# Fitting a minibinder to a plasmid stabilization protein

The surface this binder covers runs across helix, loop and strand, mixing aromatic rings with charged side chains. It belongs to a bacterial plasmid stabilization system protein, and the binder is a helical miniprotein of 85 residues.

Target sequence: MYKIEVTKAFQEDIGRLDRKVARLVLDKAEWIAEHPEAARFPLRHMPEDLRGLHKYRAGDYRMFFWIAHERQHMVLYRVLHRSEAYRQLGL

Starting binder: QSKKAIRLIKKLIKFIIKLLKKGKITPKQARILLALVMAGTKESLKDFFYLIRKILSEQQDDPEIEEYEDEVQDLLETFYRDVAQ

Predicted starting complex, target first:
């Protein structure tokens, strides 16, 4: 299982979610940490500061993260409703 | 055991046909993907999921692709839960 790290932005995002949604998001993060091969194709055409970012669906929300296979860890960056993800990140 | 694998294989075949009909994969890609699914081993199905995700990732500019990526995510989770343990 990969080590999971979180950013301050992710902590703020998840703190705004209903408890059930937050649990789903964290369950999905753990799933990726157990199956890191599911995170092989990062988002294309991202700006430089978001290069290598991955997206994973959790209900109506999208979890965004980086993954470093060589160090066997992932960094949770944001969790946004699908409509907000488009507005903020162009996704 | 094999009942869950057969059910997943049927879903993967239907998914490949849907992508082909919608023009999201070429006939050549469909033949390769079908061969991997029909082989039906844990390894061949892992190769299937690698290949289909690669193909869809190359089309991220197409707004319709997210729907298919979501479906692949669900199928991949089913594979690990029901088949690849």

All structures and binding outcomes here are computed, and none has been measured. Each trial alters the working design, meaning the best so far, and is judged against it. Replacements are always in the binder.

## p.Asp74Leu

How does p.Asp74Leu affect the bound state? It is predicted to be destabilised. Asp74, on the binder's fourth helix, forms a salt bridge with Arg57 on a target strand. Leucine only grazes that arginine, and probably suffers for having no charge to offer it.

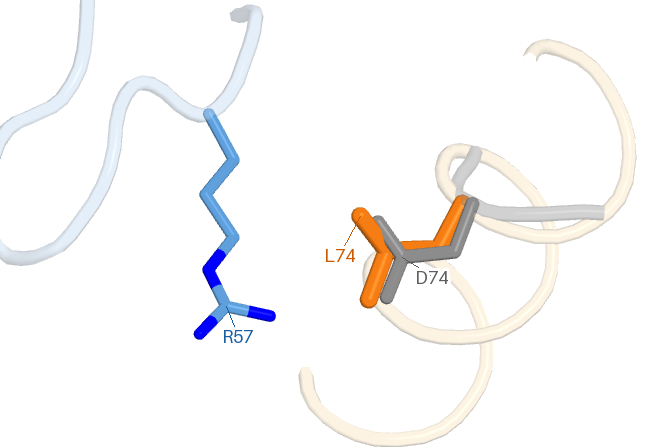
Binder p.Asp74Leu beside target Arg57, with the old side chain gray, the new one orange and the target blue. Dashes in these pictures mark polar contacts in a single prediction; the text goes by what most predictions agree on, which may be fewer bonds.

## p.Asp70Glu/p.Tyr80Ala

What's the likely effect of p.Asp70Glu/p.Tyr80Ala? A predicted loss in binding. On the fourth helix, Glu70 keeps the salt bridges to target Arg57 and Arg62 but loses a backbone hydrogen bond to Arg57. Tyr80 lies against target Trp31, His35 and Glu37, hydrogen bonding to the last, whereas alanine just brushes the two rings. Either loss could be responsible.

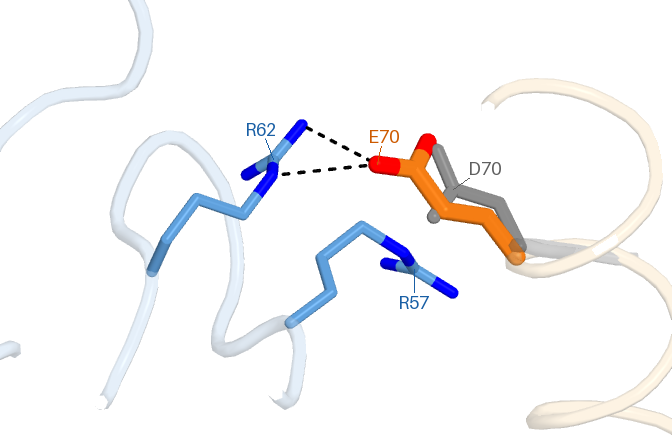
Binder p.Asp70Glu with target Arg57 and Arg62.

## p.Tyr50Ala

Is the p.Tyr50Ala variant a poorer binder than the working design? Yes, it is predicted to be much poorer. Tyr50, on the third helix, rests against Arg40 and Phe41 in a target loop. Alanine hardly reaches them, and binder Tyr80 also stops packing against target Glu37. A broad ring seems well suited to covering these large side chains.

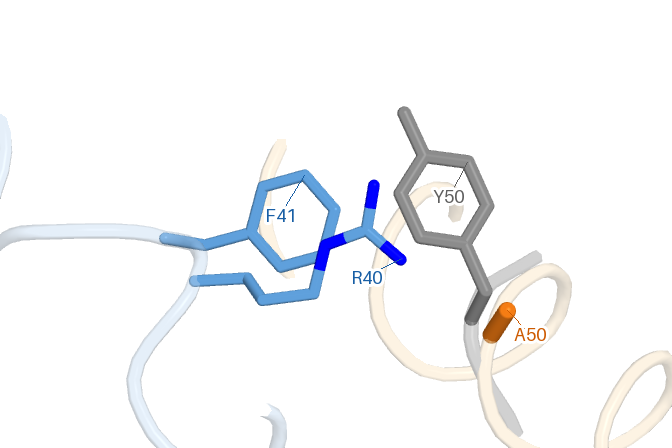
Binder p.Tyr50Ala with target Arg40 and Phe41.

## p.Leu76His/p.Glu77Lys

Does p.Leu76His/p.Glu77Lys retain less affinity? Yes, far less in the prediction. Both fourth-helix positions still touch target Trp31, but His76 gives up target Ala38, and Lys77 loses glutamate's salt bridge to target Lys28 and hydrogen bond to Tyr56.

Binder Asp70 picks up Lys28, and Gln73 trades target Arg57 for Trp31, while binder Arg53 loses its hydrogen bond to Ala38. Putting a positive charge near Lys28 is a plausible cause, though the replacements are not tested separately.

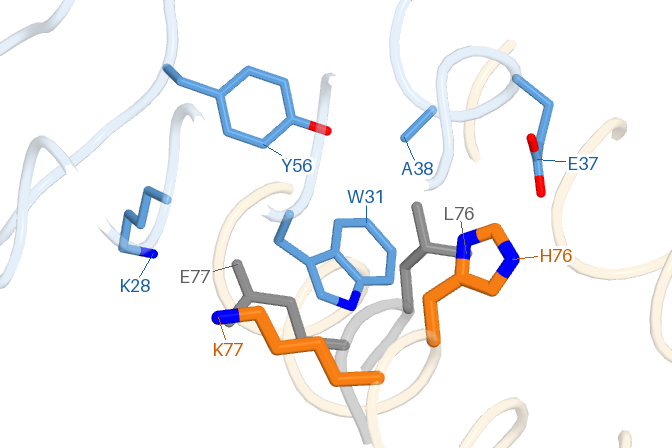
Binder p.Leu76His/p.Glu77Lys with target Lys28, Trp31, Glu37, Ala38 and Tyr56.

## p.Gln60Leu/p.Asp61Arg

What verdict describes the predicted consequence of p.Gln60Leu/p.Asp61Arg for binding? Decline. In the loop after the third helix, Gln60 nestles against target Leu43 and Arg44 and hydrogen bonds to the latter's backbone, which leucine's side chain cannot do. Asp61 skims target His45. Neither new residue keeps a steady contact, and binder Glu66 loses its salt bridge to target Lys55.

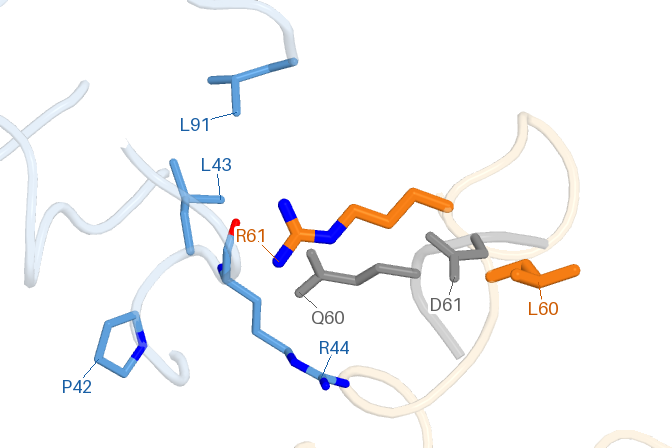
Binder p.Gln60Leu/p.Asp61Arg near target Leu43 and Arg44, with the old binder superimposed on the new pose.

## p.Arg53Glu

Would p.Arg53Glu disrupt binding? No, predicted binding looks about the same. Arg53, on the third helix, touches target Ala38 and Phe41 and hydrogen bonds to the Ala38 backbone. Glutamate keeps Phe41 and swaps Ala38 for a salt bridge with target Arg40. The exchange appears roughly even, and arginine stays.

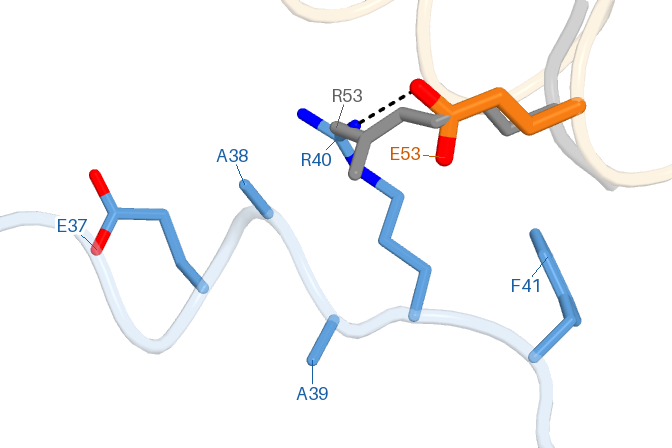
Binder p.Arg53Glu with target residues Glu37 through Phe41.

## p.Arg53Gln/p.Asp74Asn/p.Glu77Met

What does p.Arg53Gln/p.Asp74Asn/p.Glu77Met do to the bound state? It destabilises the modelled complex. Gln53 keeps the hydrogen bond to target Ala38 and adds one to Arg40. Asn74, however, loses target Arg57, and Met77 keeps only Trp31, giving up Lys28 and Tyr56. Binder Gln73 and Tyr80 shed contacts too. Removing acids that pair with basic target residues is the likeliest explanation.

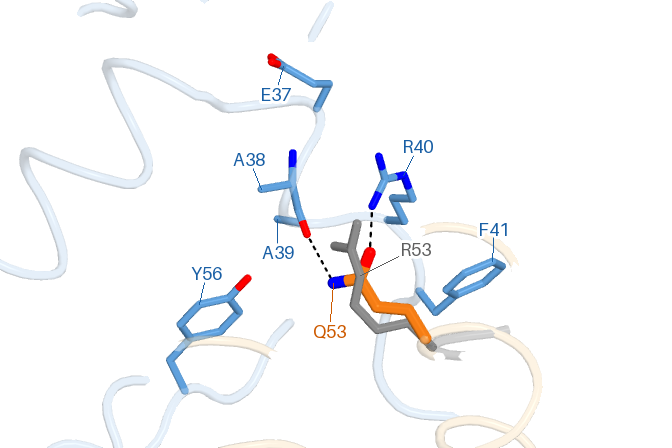
Binder p.Arg53Gln with target Glu37 through Phe41 and Tyr56.

## p.Glu69Gln/p.Leu76Gln

What is the likely effect of p.Glu69Gln/p.Leu76Gln? A gain in predicted binding, so both replacements enter the working design. Position 69, on the fourth helix, has no steady target contact before or after. Gln76 touches target Trp31 and Ala38 more lightly than leucine does, and binder Arg53 loses its hydrogen bond to Ala38. These contacts do not explain the gain.

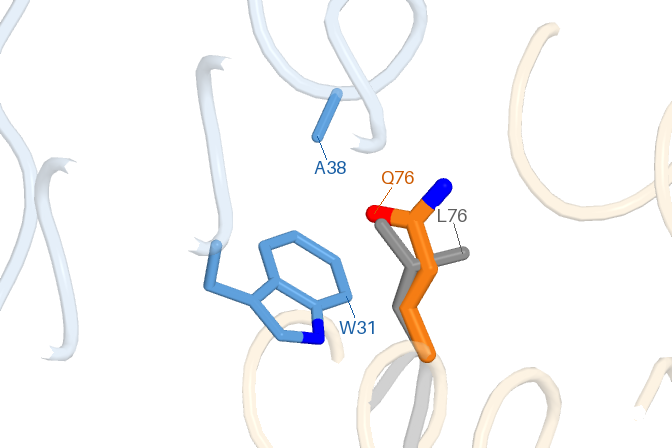
Binder p.Leu76Gln with target Trp31 and Ala38.

## p.Glu58Ala/p.Gln73Arg/p.Gln76Met

Does p.Glu58Ala/p.Gln73Arg/p.Gln76Met make a poorer binder? Yes, far poorer by prediction, and the variant cannot be placed reliably on the target. Beforehand, third-helix Glu58 makes a backbone hydrogen bond with target Arg44, Gln76 brushes Trp31 and Ala38, and Gln73 lies against Tyr56 and Arg57, bonding to the latter's backbone. An arginine beside Arg57 might be repelled, but no single replacement can be blamed.

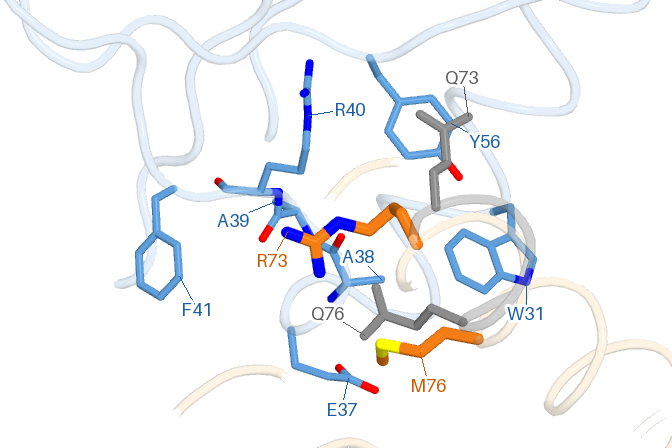
Binder p.Gln73Arg/p.Gln76Met with target Trp31, Glu37 through Phe41, and Tyr56.

## p.Tyr50Arg/p.Asp74Asn

Does p.Tyr50Arg/p.Asp74Asn retain less affinity than the working design? Yes, the computed drop is large. Arg50 still meets target Phe41, as tyrosine does, but brings a positive charge close to target Arg40. Asn74 reduces the salt bridge with target Arg57 to a hydrogen bond. Both changes look electrostatically unfavorable, and binder Arg53 regaining its bond to Ala38 does not rescue them.

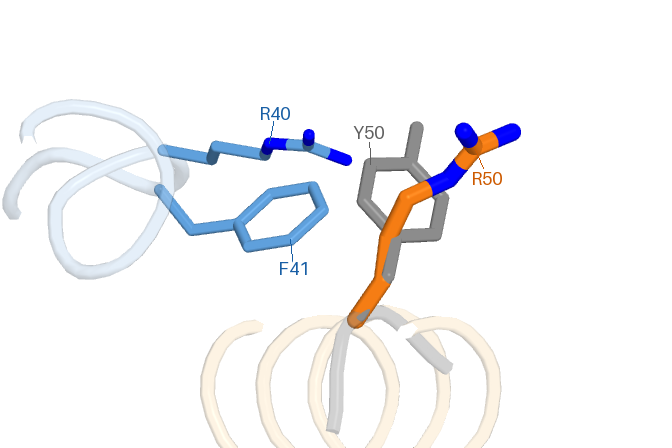
Binder p.Tyr50Arg with target Arg40 and Phe41.

## p.Glu77Gln

What is p.Glu77Gln predicted to bring about in binding? Decline, and a steep one. Glutamine preserves the packing against target Trp31 and the hydrogen bond to Tyr56, but the salt bridge to Lys28 becomes a hydrogen bond. With the shape almost unchanged, the negative charge seems to be what counts, consistent with the earlier lysine and methionine variants.

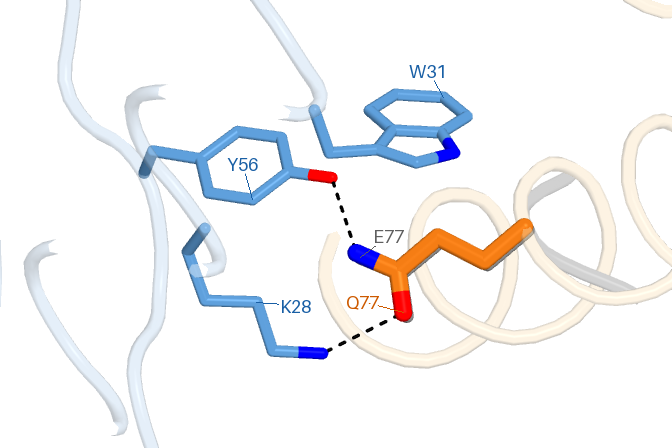
Binder p.Glu77Gln with target Lys28, Trp31 and Tyr56.

## p.Arg53Lys

Would p.Arg53Lys disrupt binding to the target? No, it enhances predicted binding and is carried forward. In the working design, Arg53 only packs against target Phe41. Lysine keeps that contact and restores the hydrogen bond to the Ala38 backbone. Its smaller tip may fit this spot better. Positive charge is unlikely to be the whole story, since glutamate earlier matches arginine.

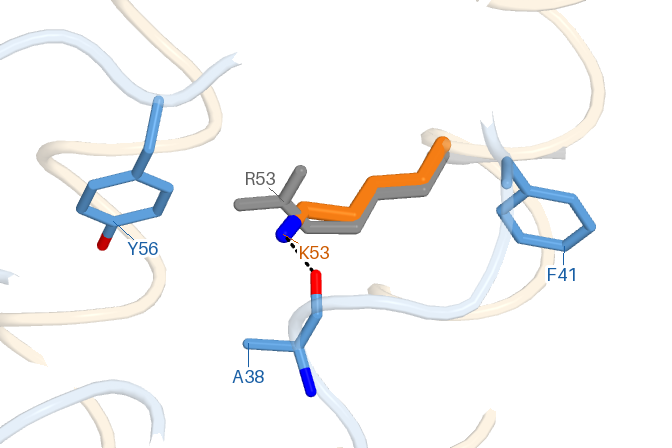
Binder p.Arg53Lys with target Ala38, Phe41 and Tyr56.

## p.Gln60Arg/p.Asp70Asn/p.Asp74Phe

How does the bound state fare with p.Gln60Arg/p.Asp70Asn/p.Asp74Phe? It is predicted to be severely destabilised, and no trustworthy arrangement of the complex emerges. The variant removes both aspartates that pair with target Arg57 and puts arginine where glutamine holds the backbone of target Arg44. The shift toward positive charge probably suits this basic surface badly, though the individual effects are unknown.

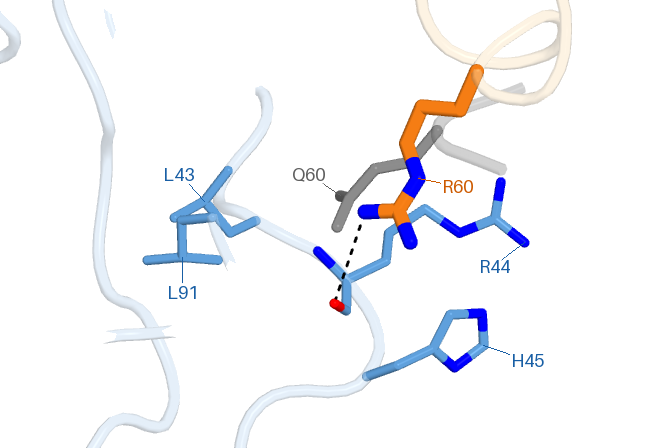
Binder p.Gln60Arg with target Leu43, Arg44, His45 and Leu91.

## p.Lys53Gly/p.Asp70Asn

What is p.Lys53Gly/p.Asp70Asn likely to do? Weaken binding, according to the prediction. Gly53 loses the hydrogen bond to target Ala38 and scarcely meets Phe41, and glycine also tends to loosen helices. Asn70 still leans on target Arg57, but without the salt bridge or backbone hydrogen bond. Binder Gln76 also slips off target Trp31. Both replacements could contribute.

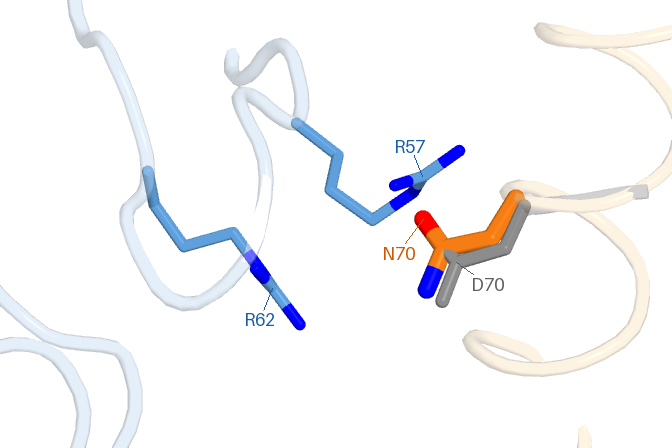
Binder p.Asp70Asn with target Arg57 and Arg62.

## p.Gln1Met/p.Arg31Lys/p.Leu75Tyr

Is the p.Gln1Met/p.Arg31Lys/p.Leu75Tyr variant a poorer binder? No, it is predicted to be better, and it becomes the working design. The positions sit at the binder's N terminus, second helix and fourth helix respectively. None touches the target steadily before or after, so the contacts offer no explanation. An effect on the binder's own fold is possible.

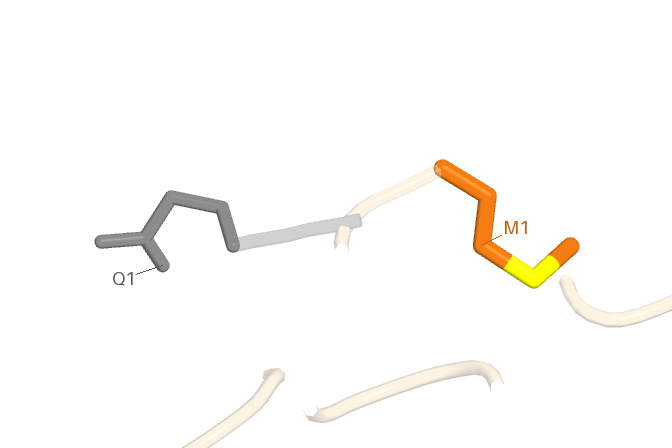
Binder p.Gln1Met, with the old binder superimposed on the new pose and no target residue near enough to draw.

## p.Tyr50Arg

Does p.Tyr50Arg alone retain less affinity? Yes, much less is predicted. Like tyrosine, arginine packs against target Arg40 and Phe41, but it crowds Arg40 with a like charge. Binder Asp70 loses its backbone hydrogen bond to target Arg57, and Gln76 its packing against Trp31. Together with the alanine result, this suggests that position 50 needs bulk without positive charge, perhaps the ring itself.

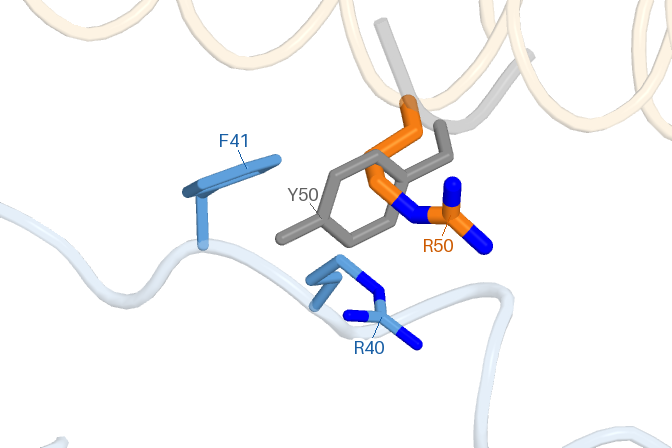
Binder p.Tyr50Arg with target Arg40 and Phe41.

## p.Gln73Leu

Which word sums up the modelled effect of p.Gln73Leu on binding? Decline, by a wide margin. Leucine stays against target Tyr56 but loses glutamine's packing and hydrogen bond with Arg57. Binder Glu77 gains packing against Tyr56, while Asp70 loses its backbone bond to Arg57 and Gln76 leaves Trp31. Glutamine's amide appears to anchor the fourth helix to the target strand.

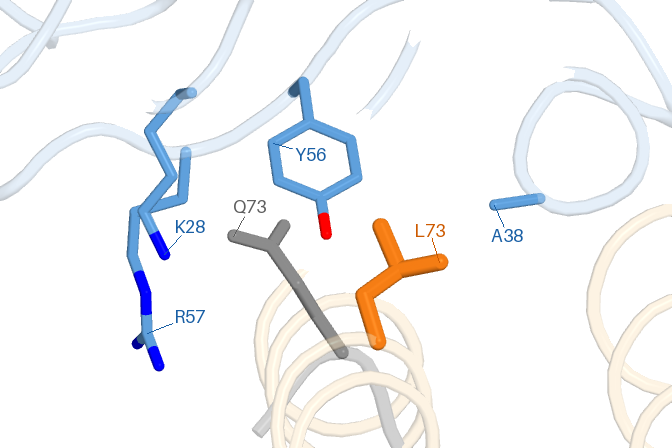
Binder p.Gln73Leu with target Lys28, Ala38, Tyr56 and Arg57.

## What this target wants from a binder

The best design carries p.Gln1Met/p.Arg31Lys/p.Arg53Lys/p.Glu69Gln/p.Leu75Tyr/p.Leu76Gln. It is predicted to bind far better than the starting design, with a confidently modelled interface.

Final binder: MSKKAIRLIKKLIKFIIKLLKKGKITPKQAKILLALVMAGTKESLKDFFYLIKKILSEQQDDPEIEEYQDEVQDYQETFYRDVAQ

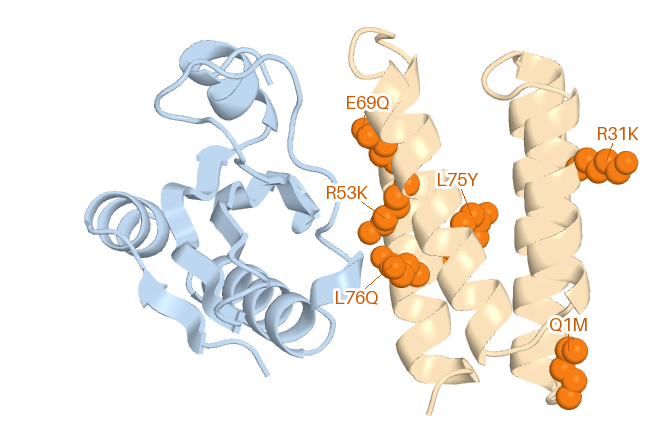
The final complex, with the target pale blue, the binder pale orange and side chains that differ from the start as orange spheres.

The predictions favor acids facing the target's basic residues. Single replacements support binder Glu77 against target Lys28 and binder Asp74 against target Arg57. Binder Asp70 also pairs with Arg57 but is changed only alongside other residues, and binder Glu66, which bridges to target Lys55 and Arg62, is untested.

They also favor polar side chains that reach the target's backbone: binder Gln73 to Arg57, Lys53 to Ala38 and, less certainly, Gln60 to Arg44. Position 53 has some latitude in charge.

For packing, they favor binder Tyr50 over target Arg40 and Phe41, with binder Lys54 and Ser57 also meeting Phe41. Binder Tyr80 and Gln76 cover target Trp31, although neither is tested alone.

The predictions argue against neutralising the interface acids, trading the bonding glutamines for leucine, shrinking Tyr50 or putting arginine in its place. Positions away from the interface remain worth exploring, even where the contacts cannot say why they help.